Scientist: The target is the late transcription coactivator: MATENDKIEFSKRVEELAEAQGLSLLTACFEVADEQSVEEDQIHSHIHPVLKEKIRMEAISNRVLRVEQENNLDFLFNQ
The starting antibody Fv, numbered sequentially along its heavy (HC) and light (LC) chains, is: VH: QVQLQQSGAELVRAGSSVKMSCKASGYKKKRILINWVKQRPGQGLEWIGYIYTFNGETSYNEKFKGKTTLTVDRSSSTAYMQLRSLTSEDAAVYFCARLAHASESSKDHGRDSWGQGTTLTVSS VL: DIQMTQTTSSLSASLGDRVTISCRASQDIKKYLNWYQQKPDGTVKLLIYYASNLVSGVPSRFSGSGSGTDYSLTISNLEHEDIATYFCQQNYRAPTTFGGGTKLEIK

Folding the sequences together gives this model.
Amino acid sequence: MATENDKIEFSKRVEELAEAQGLSLLTACFEVADEQSVEEDQIHSHIHPVLKEKIRMEAISNRVLRVEQENNLDFLFNQ
Amino acid sequence: QVQLQQSGAELVRAGSSVKMSCKASGYKKKRILINWVKQRPGQGLEWIGYIYTFNGETSYNEKFKGKTTLTVDRSSSTAYMQLRSLTSEDAAVYFCARLAHASESSKDHGRDSWGQGTTLTVSS
Amino acid sequence: DIQMTQTTSSLSASLGDRVTISCRASQDIKKYLNWYQQKPDGTVKLLIYYASNLVSGVPSRFSGSGSGTDYSLTISNLEHEDIATYFCQQNYRAPTTFGGGTKLEIK
């Protein structure tokens, strides 16, 4: 189970990697998960609420997610 | 450990296009960030861009926009690079690679993998 | 774009020597620097990541150092298998860029 500190550290690294490498936040989540040996089904539990909203906004701008949809983003990680 | 197998050498006429492939295997997950790198004879390495096999996301070095198109077949974990309007400047060895991301993290254990390279020769 | 410069394009040394290969960035890259070895057959592998971290399985006679804009790769006790071209790469800001390479030859 991800602690609050685990979420903060994971999410900070995600944003750092995305900016440095020109990755989308979603792609950076997968890359950080691999870096930190986080299983795919546990990625969602490592995402801080602030990052989760940023990913949601990114998905909307990429037309992957409609504005009125739920805050559940698990389908983006379970393809 | 990830292995990247590239398609064979290509001899192609100037002005035409070529499409080469990079197949990922030996991995436990269906998502690989595949980078493409150009190496001309006697020159260094140039990063072309990446494609993410999970969702087809791409990013290109500005120098190669308009020259290259990266695509992926997600079911086979095979990435493709198409080069268009070939000139002698395009003759090179092209690598696909999973590049290690430098970080402060002690958990980053150098997870790079390089394909064997695909040699492109361009004839007039 | 961040320019990576390896001013020495070719280096000749003897077996058992200690050699140092330099790499300079056009701006501070905060130690986000990798070193690669390309053997004469064209195969490429990572040696050092984050300026100084040795990849598992790479001989300990390889080491990296540096910060800011100046970085080096040191090879101690040079062996025949070290005949290769060595590239630095910054992974601090996209697009990732490589140095021009330093070809190491054994006399």

Colleague: All structures and binding effects here are computed predictions, not measurements.

Scientist: What happens with HC S59N and R111L? Ser59 grazes the target's Gly22, and Arg111 has no lasting contact.

Colleague: This candidate ranks far lower, with no reliable pose. Such sparse contacts don't explain why. The starting design remains the template.

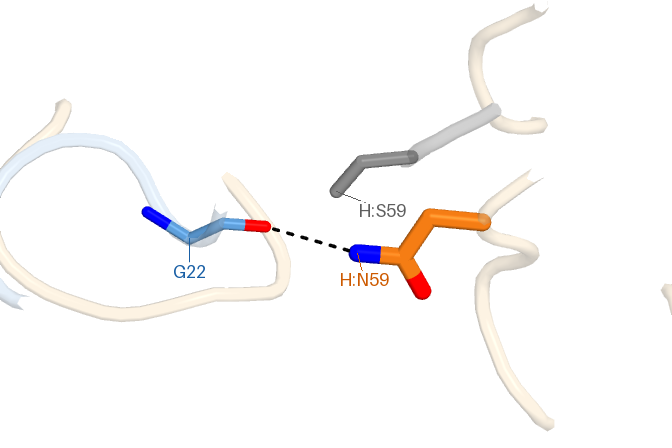
HC S59N beside target Gly22, with the old side chain gray, the new one orange and the target blue. The close-ups each come from a single predicted structure, whose polar contacts are dashed; the text counts only contacts that most of the models share.

Scientist: And HC R98Y and R111N with LC Y92N? Arg98 forms a salt bridge with target Asp34, Arg111 stays clear, and Tyr92 brushes target Ala20 and Gln21.

Colleague: It ranks about level, so the template stays. HC Tyr98 only skims target Glu31 and Asp34, suggesting that bridge is dispensable.

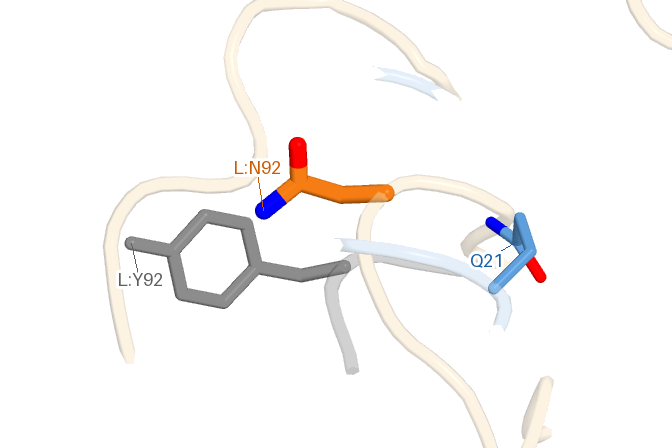
LC Y92N beside target Gln21.

Scientist: What about HC R98H, A102Q and R111S? Besides the Arg98 bridge, there is only Ala102 grazing target Arg13.

Colleague: Again the rank holds and nothing is kept. The bridge goes, and HC Gln102 merely brushes target Glu35.

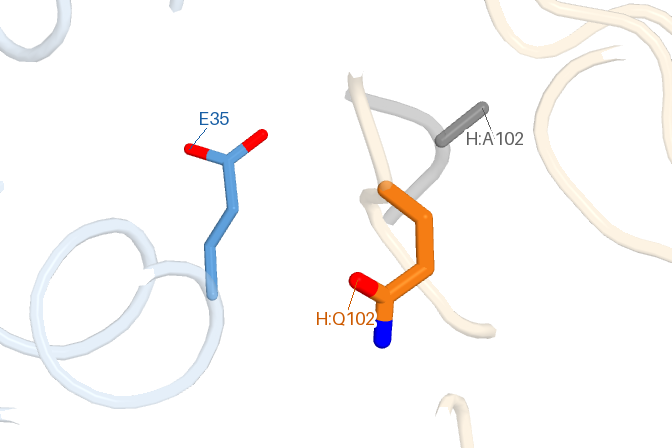
HC A102Q near target Glu35, with the old binder laid onto the new pose.

Scientist: How do HC F54L and S106A fare? Phe54 rests against target Phe30 and Gln79, while Ser106 has no stable partner.

Colleague: They rank higher and become the template. HC Leu54 retains Phe30, Ala106 grazes target Glu35, and HC Lys107 gains a backbone hydrogen bond with Glu35 and contact with target Gln36. The CDR-H3 loop may sit closer, though neither replacement is isolated.

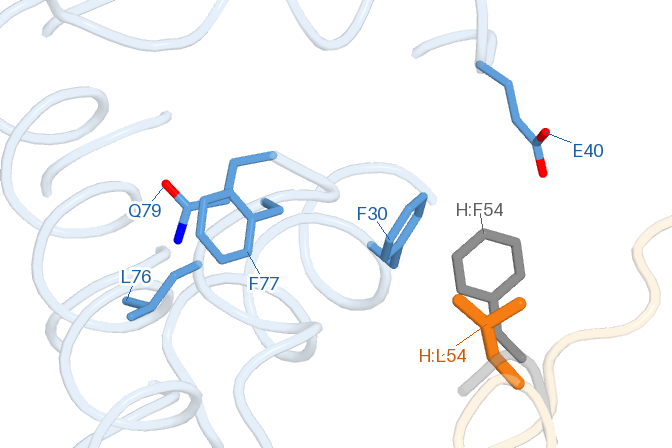
HC F54L with target Phe30 and Gln79.

Scientist: Next, HC R31N and LC N91D? Arg31 lies against target Phe30, bonds to its backbone, and bridges to Asp34 and Glu40. Asn91's backbone bonds to target Gln21.

Colleague: The pair ranks far lower and is dropped. Both new residues make only glancing contact, and HC Leu33 and Tyr50 lose their hold on target Leu23 and Gly22, respectively. Loosening several anchors together probably explains it.

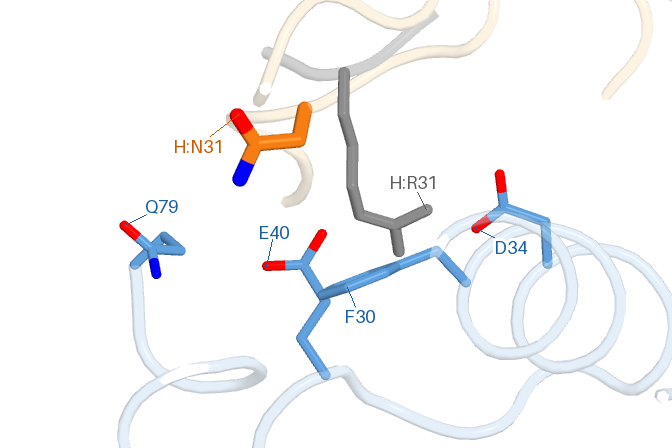
HC R31N with target Phe30, Asp34 and Glu40.

Scientist: And HC H101N, A102L and D108N? His101 touches target Leu17 and hydrogen-bonds to Arg13 and Glu31. Ala102 skims Arg13 and Glu35, and Asp108 pairs backbones with Glu35.

Colleague: This ranks higher, giving a new template. HC Asn101 trades Glu31 for Gln21 and another bond to Arg13. Leu102 covers Glu35, while Asn108 adds a bond to target Asp34's backbone. Removing a negative charge beside two acidic residues plausibly helps.

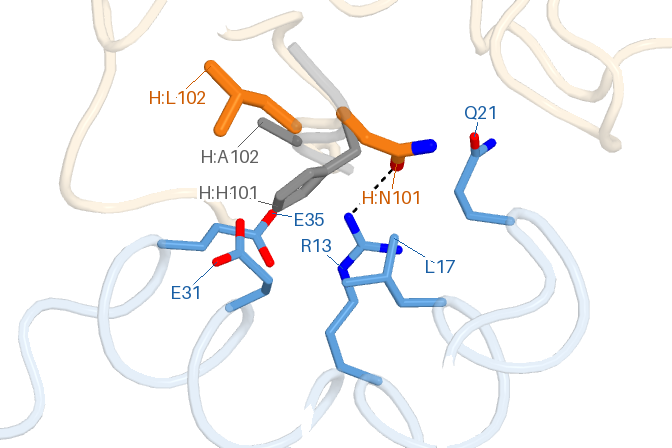
HC H101N and A102L with target Arg13, Leu17, Gln21, Glu31 and Glu35.

Scientist: What of HC K29R, Y52F and S103A? On the target, Lys29 bridges to Asp34 and touches Glu40, Tyr52 lies against Thr27 and Phe30, and Ser103 touches Arg13 and bonds to Glu35.

Colleague: The rank is essentially unchanged, as is the template. HC Arg29 adds bonds to the backbones of target Ala33 and Val38, but HC Arg31 loses its Asp34 bridge, perhaps cancelling the gain. Phe52 and Ala103 keep their packing, so neither lost hydroxyl seems essential.

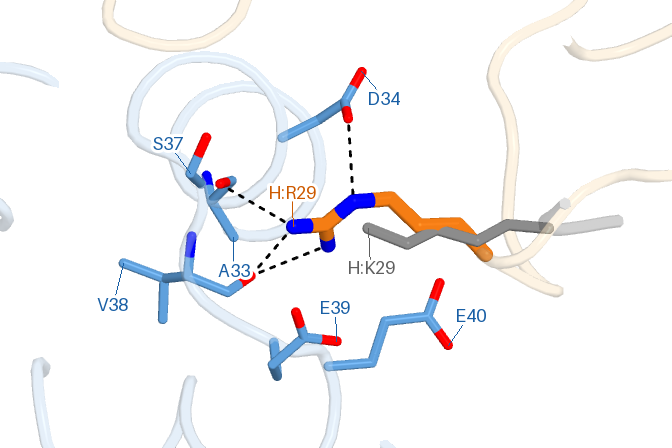
HC K29R with target Ala33, Asp34, Val38 and Glu40.

Scientist: Suppose HC N101F, L102V and N108D, where the old residues hold target Arg13, Leu17, Gln21, Asp34 and Glu35?

Colleague: It ranks much the same and isn't kept. HC Phe101 contacts Leu17, Gln21 and Glu31, while Val102 and Asp108 engage less. The ring's packing may offset lost hydrogen bonds, and aspartate at 108 remains tolerable.

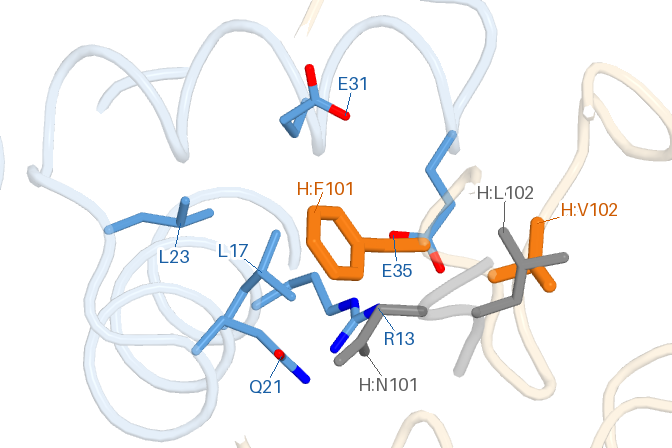
HC N101F and L102V with target Arg13, Leu17, Gln21, Glu31 and Glu35.

Scientist: Then HC Y27F and N101K with LC R93N? Tyr27 grazes target Asp34, Asn101 bonds to Arg13, and Arg93 brushes Ala20 and Gln21.

Colleague: That ranks lower, leaving the template in place. HC Lys101 keeps only the backbone bond to Arg13, and LC Asn91 loses its bond to Gln21. A positive charge near Arg13 may be unwelcome.

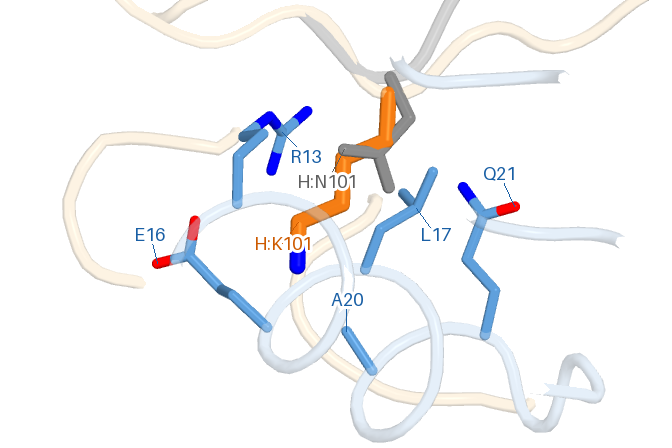
HC N101K with target Arg13, Leu17 and Gln21.

Scientist: How about HC A106L and N108P? Both old residues sit against target Glu35, and Asn108 bonds to the Asp34 and Glu35 backbones.

Colleague: They rank far lower and are discarded. HC Leu106 reaches target Arg13, Glu35 and Gln36, but Pro108 disengages. Proline lacks a backbone NH and restricts the loop, which likely disrupts the pairing.

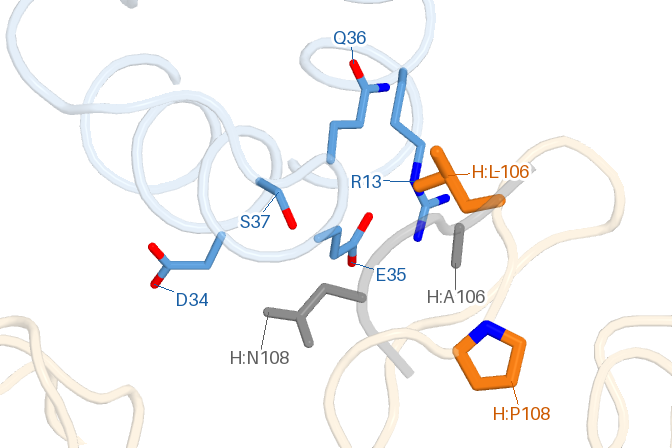
HC A106L and N108P with target Arg13, Asp34, Glu35 and Gln36.

Scientist: And HC L54I and L102W, whose leucines meet target Phe30 and Glu35, respectively?

Colleague: Lower in rank, so the template stands. HC Ile54 leaves Phe30, and Trp102 stays on Glu35 while HC Asn108 stops packing there. The large ring may crowd the loop.

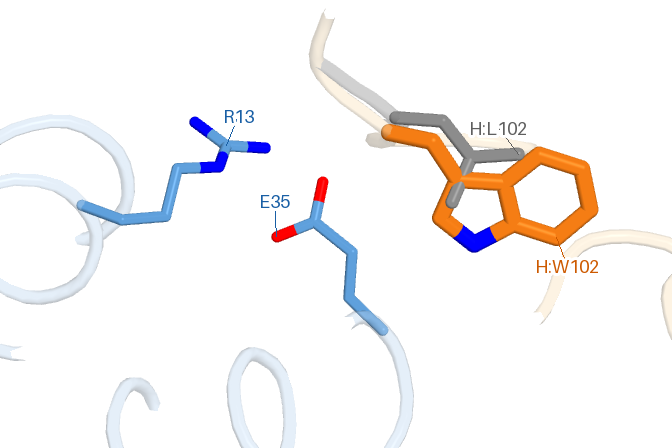
HC L102W with target Arg13 and Glu35.

Scientist: What about HC Y27I and L54S? Tyr27 skims target Asp34, and Leu54 leans on Phe30.

Colleague: This ranks on a par with the template, which stays. Neither new residue holds the target, although HC Asn108 gains a bond to Asp34. Packing at 54 appears optional, so its loss alone may not explain the previous drop.

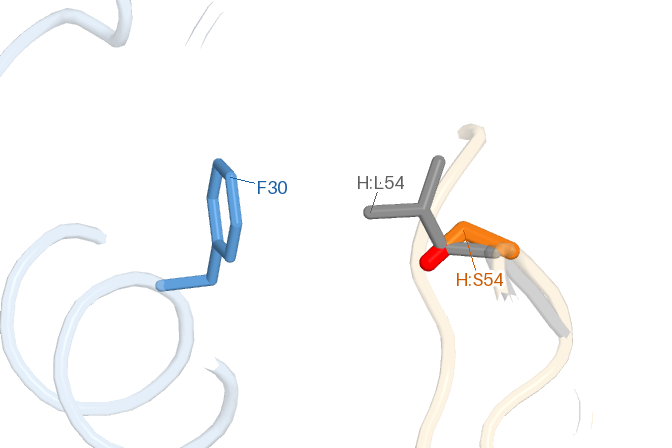
HC L54S beside target Phe30.

Scientist: Consider HC N101D, A106Y and N108F. Asn101 engages target Arg13, Leu17 and Gln21, Ala106 touches Glu35, and Asn108 holds Asp34 and Glu35.

Colleague: It ranks far lower and is set aside. No dependable pose emerges, so crowding by the two rings is only a guess.

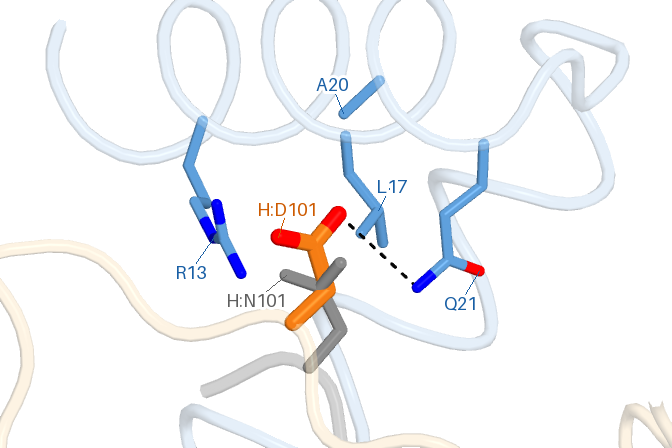
HC N101D with target Arg13, Leu17 and Gln21.

Scientist: And HC S103R, S105Y and N108H? Ser103 touches target Arg13 and, like Asn108, bonds to Glu35. Ser105 grazes Gln36.

Colleague: These rank far lower too, and the template is retained. HC Arg103 and His108 lose the Glu35 bonds, His108 bonds to target Ser37 instead, and Tyr105 finds no partner. Larger side chains probably displace the loop.

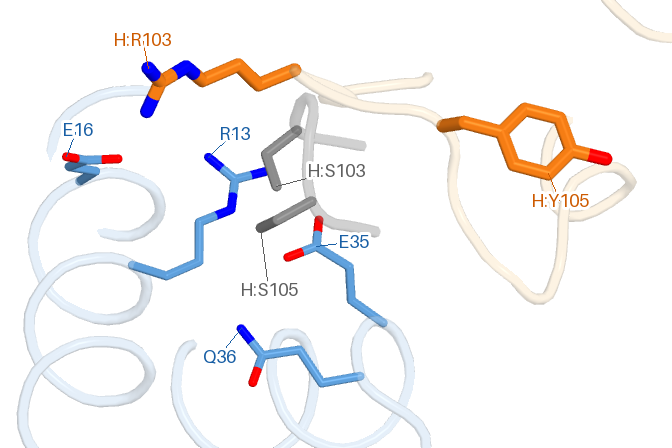
HC S103R and S105Y with target Arg13, Glu35 and Gln36.

Scientist: What follows from HC R31Q, Y52F and S105N? Arg31 holds target Phe30, Asp34 and Glu40, Tyr52 meets Thr27 and Phe30, and Ser105 brushes Gln36.

Colleague: The candidate ranks higher and becomes the template. HC Gln31 lies against Phe30 and Glu40, Phe52 keeps its contacts, and Asn105's backbone bonds to Gln36. HC Lys30 takes over Lys29's bridge to Asp34. Glutamine may preserve packing that the shorter asparagine could not, though the credit can't be divided.

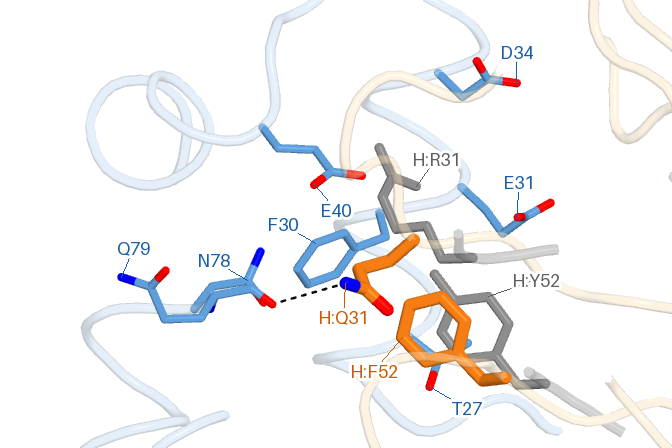
HC R31Q and Y52F with target Thr27, Phe30, Asp34 and Glu40.

Scientist: And HC L33F with S103Y? Leu33 sits against target Glu31, and Ser103 bonds to Glu35.

Colleague: They rank far lower and are not kept. HC Phe33 adds target Leu23 and Thr27, and Tyr103 bonds to Gln36, but 103's bonds to Glu35 vanish, along with HC Ala106's packing there. Added bulk seems to unseat the loop despite the new contacts.

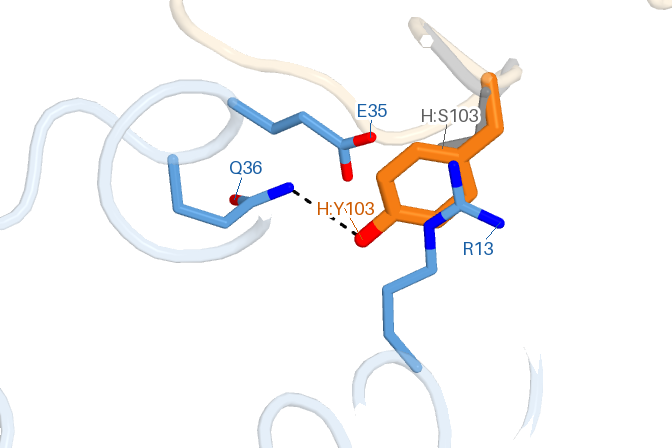
HC S103Y with target Arg13, Glu35 and Gln36.

Scientist: Which design is best overall?

Colleague: The current template, carrying HC R31Q, Y52F, F54L, H101N, A102L, S105N, S106A and D108N. It ranks far higher than the start, with a confidently predicted interface: VH: QVQLQQSGAELVRAGSSVKMSCKASGYKKKQILINWVKQRPGQGLEWIGYIFTLNGETSYNEKFKGKTTLTVDRSSSTAYMQLRSLTSEDAAVYFCARLANLSENAKNHGRDSWGQGTTLTVSS VL: DIQMTQTTSSLSASLGDRVTISCRASQDIKKYLNWYQQKPDGTVKLLIYYASNLVSGVPSRFSGSGSGTDYSLTISNLEHEDIATYFCQQNYRAPTTFGGGTKLEIK

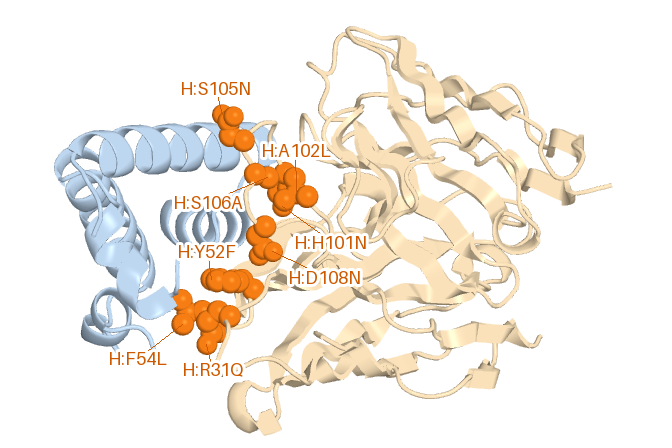
The final complex, with the target pale blue, the binder pale orange and side chains that differ from the start as orange spheres.

Scientist: So what does this target want from a binder?

Colleague: The predictions favor a CDR-H3 that hydrogen-bonds along target Asp34, Glu35 and Gln36, largely through backbone atoms. That goes with small residues at HC 103 and 106, leucine at 102, and asparagine at 105 and 108. HC 101 accepts asparagine or phenylalanine against target Leu17.

They also favor an aromatic ring at HC 52 and a long polar side chain at HC 31 against target Phe30. Contacts that persist include HC Leu33 on target Glu31, HC Glu57 with target Ser24 and Thr27, and LC Asn91 and Ala94 around target Gln21. Individual salt bridges to Asp34 look replaceable.

Avoid proline at HC 108, bulk at HC 103, 106 or 108, and possibly lysine at HC 101, bearing in mind that each appears only alongside other replacements.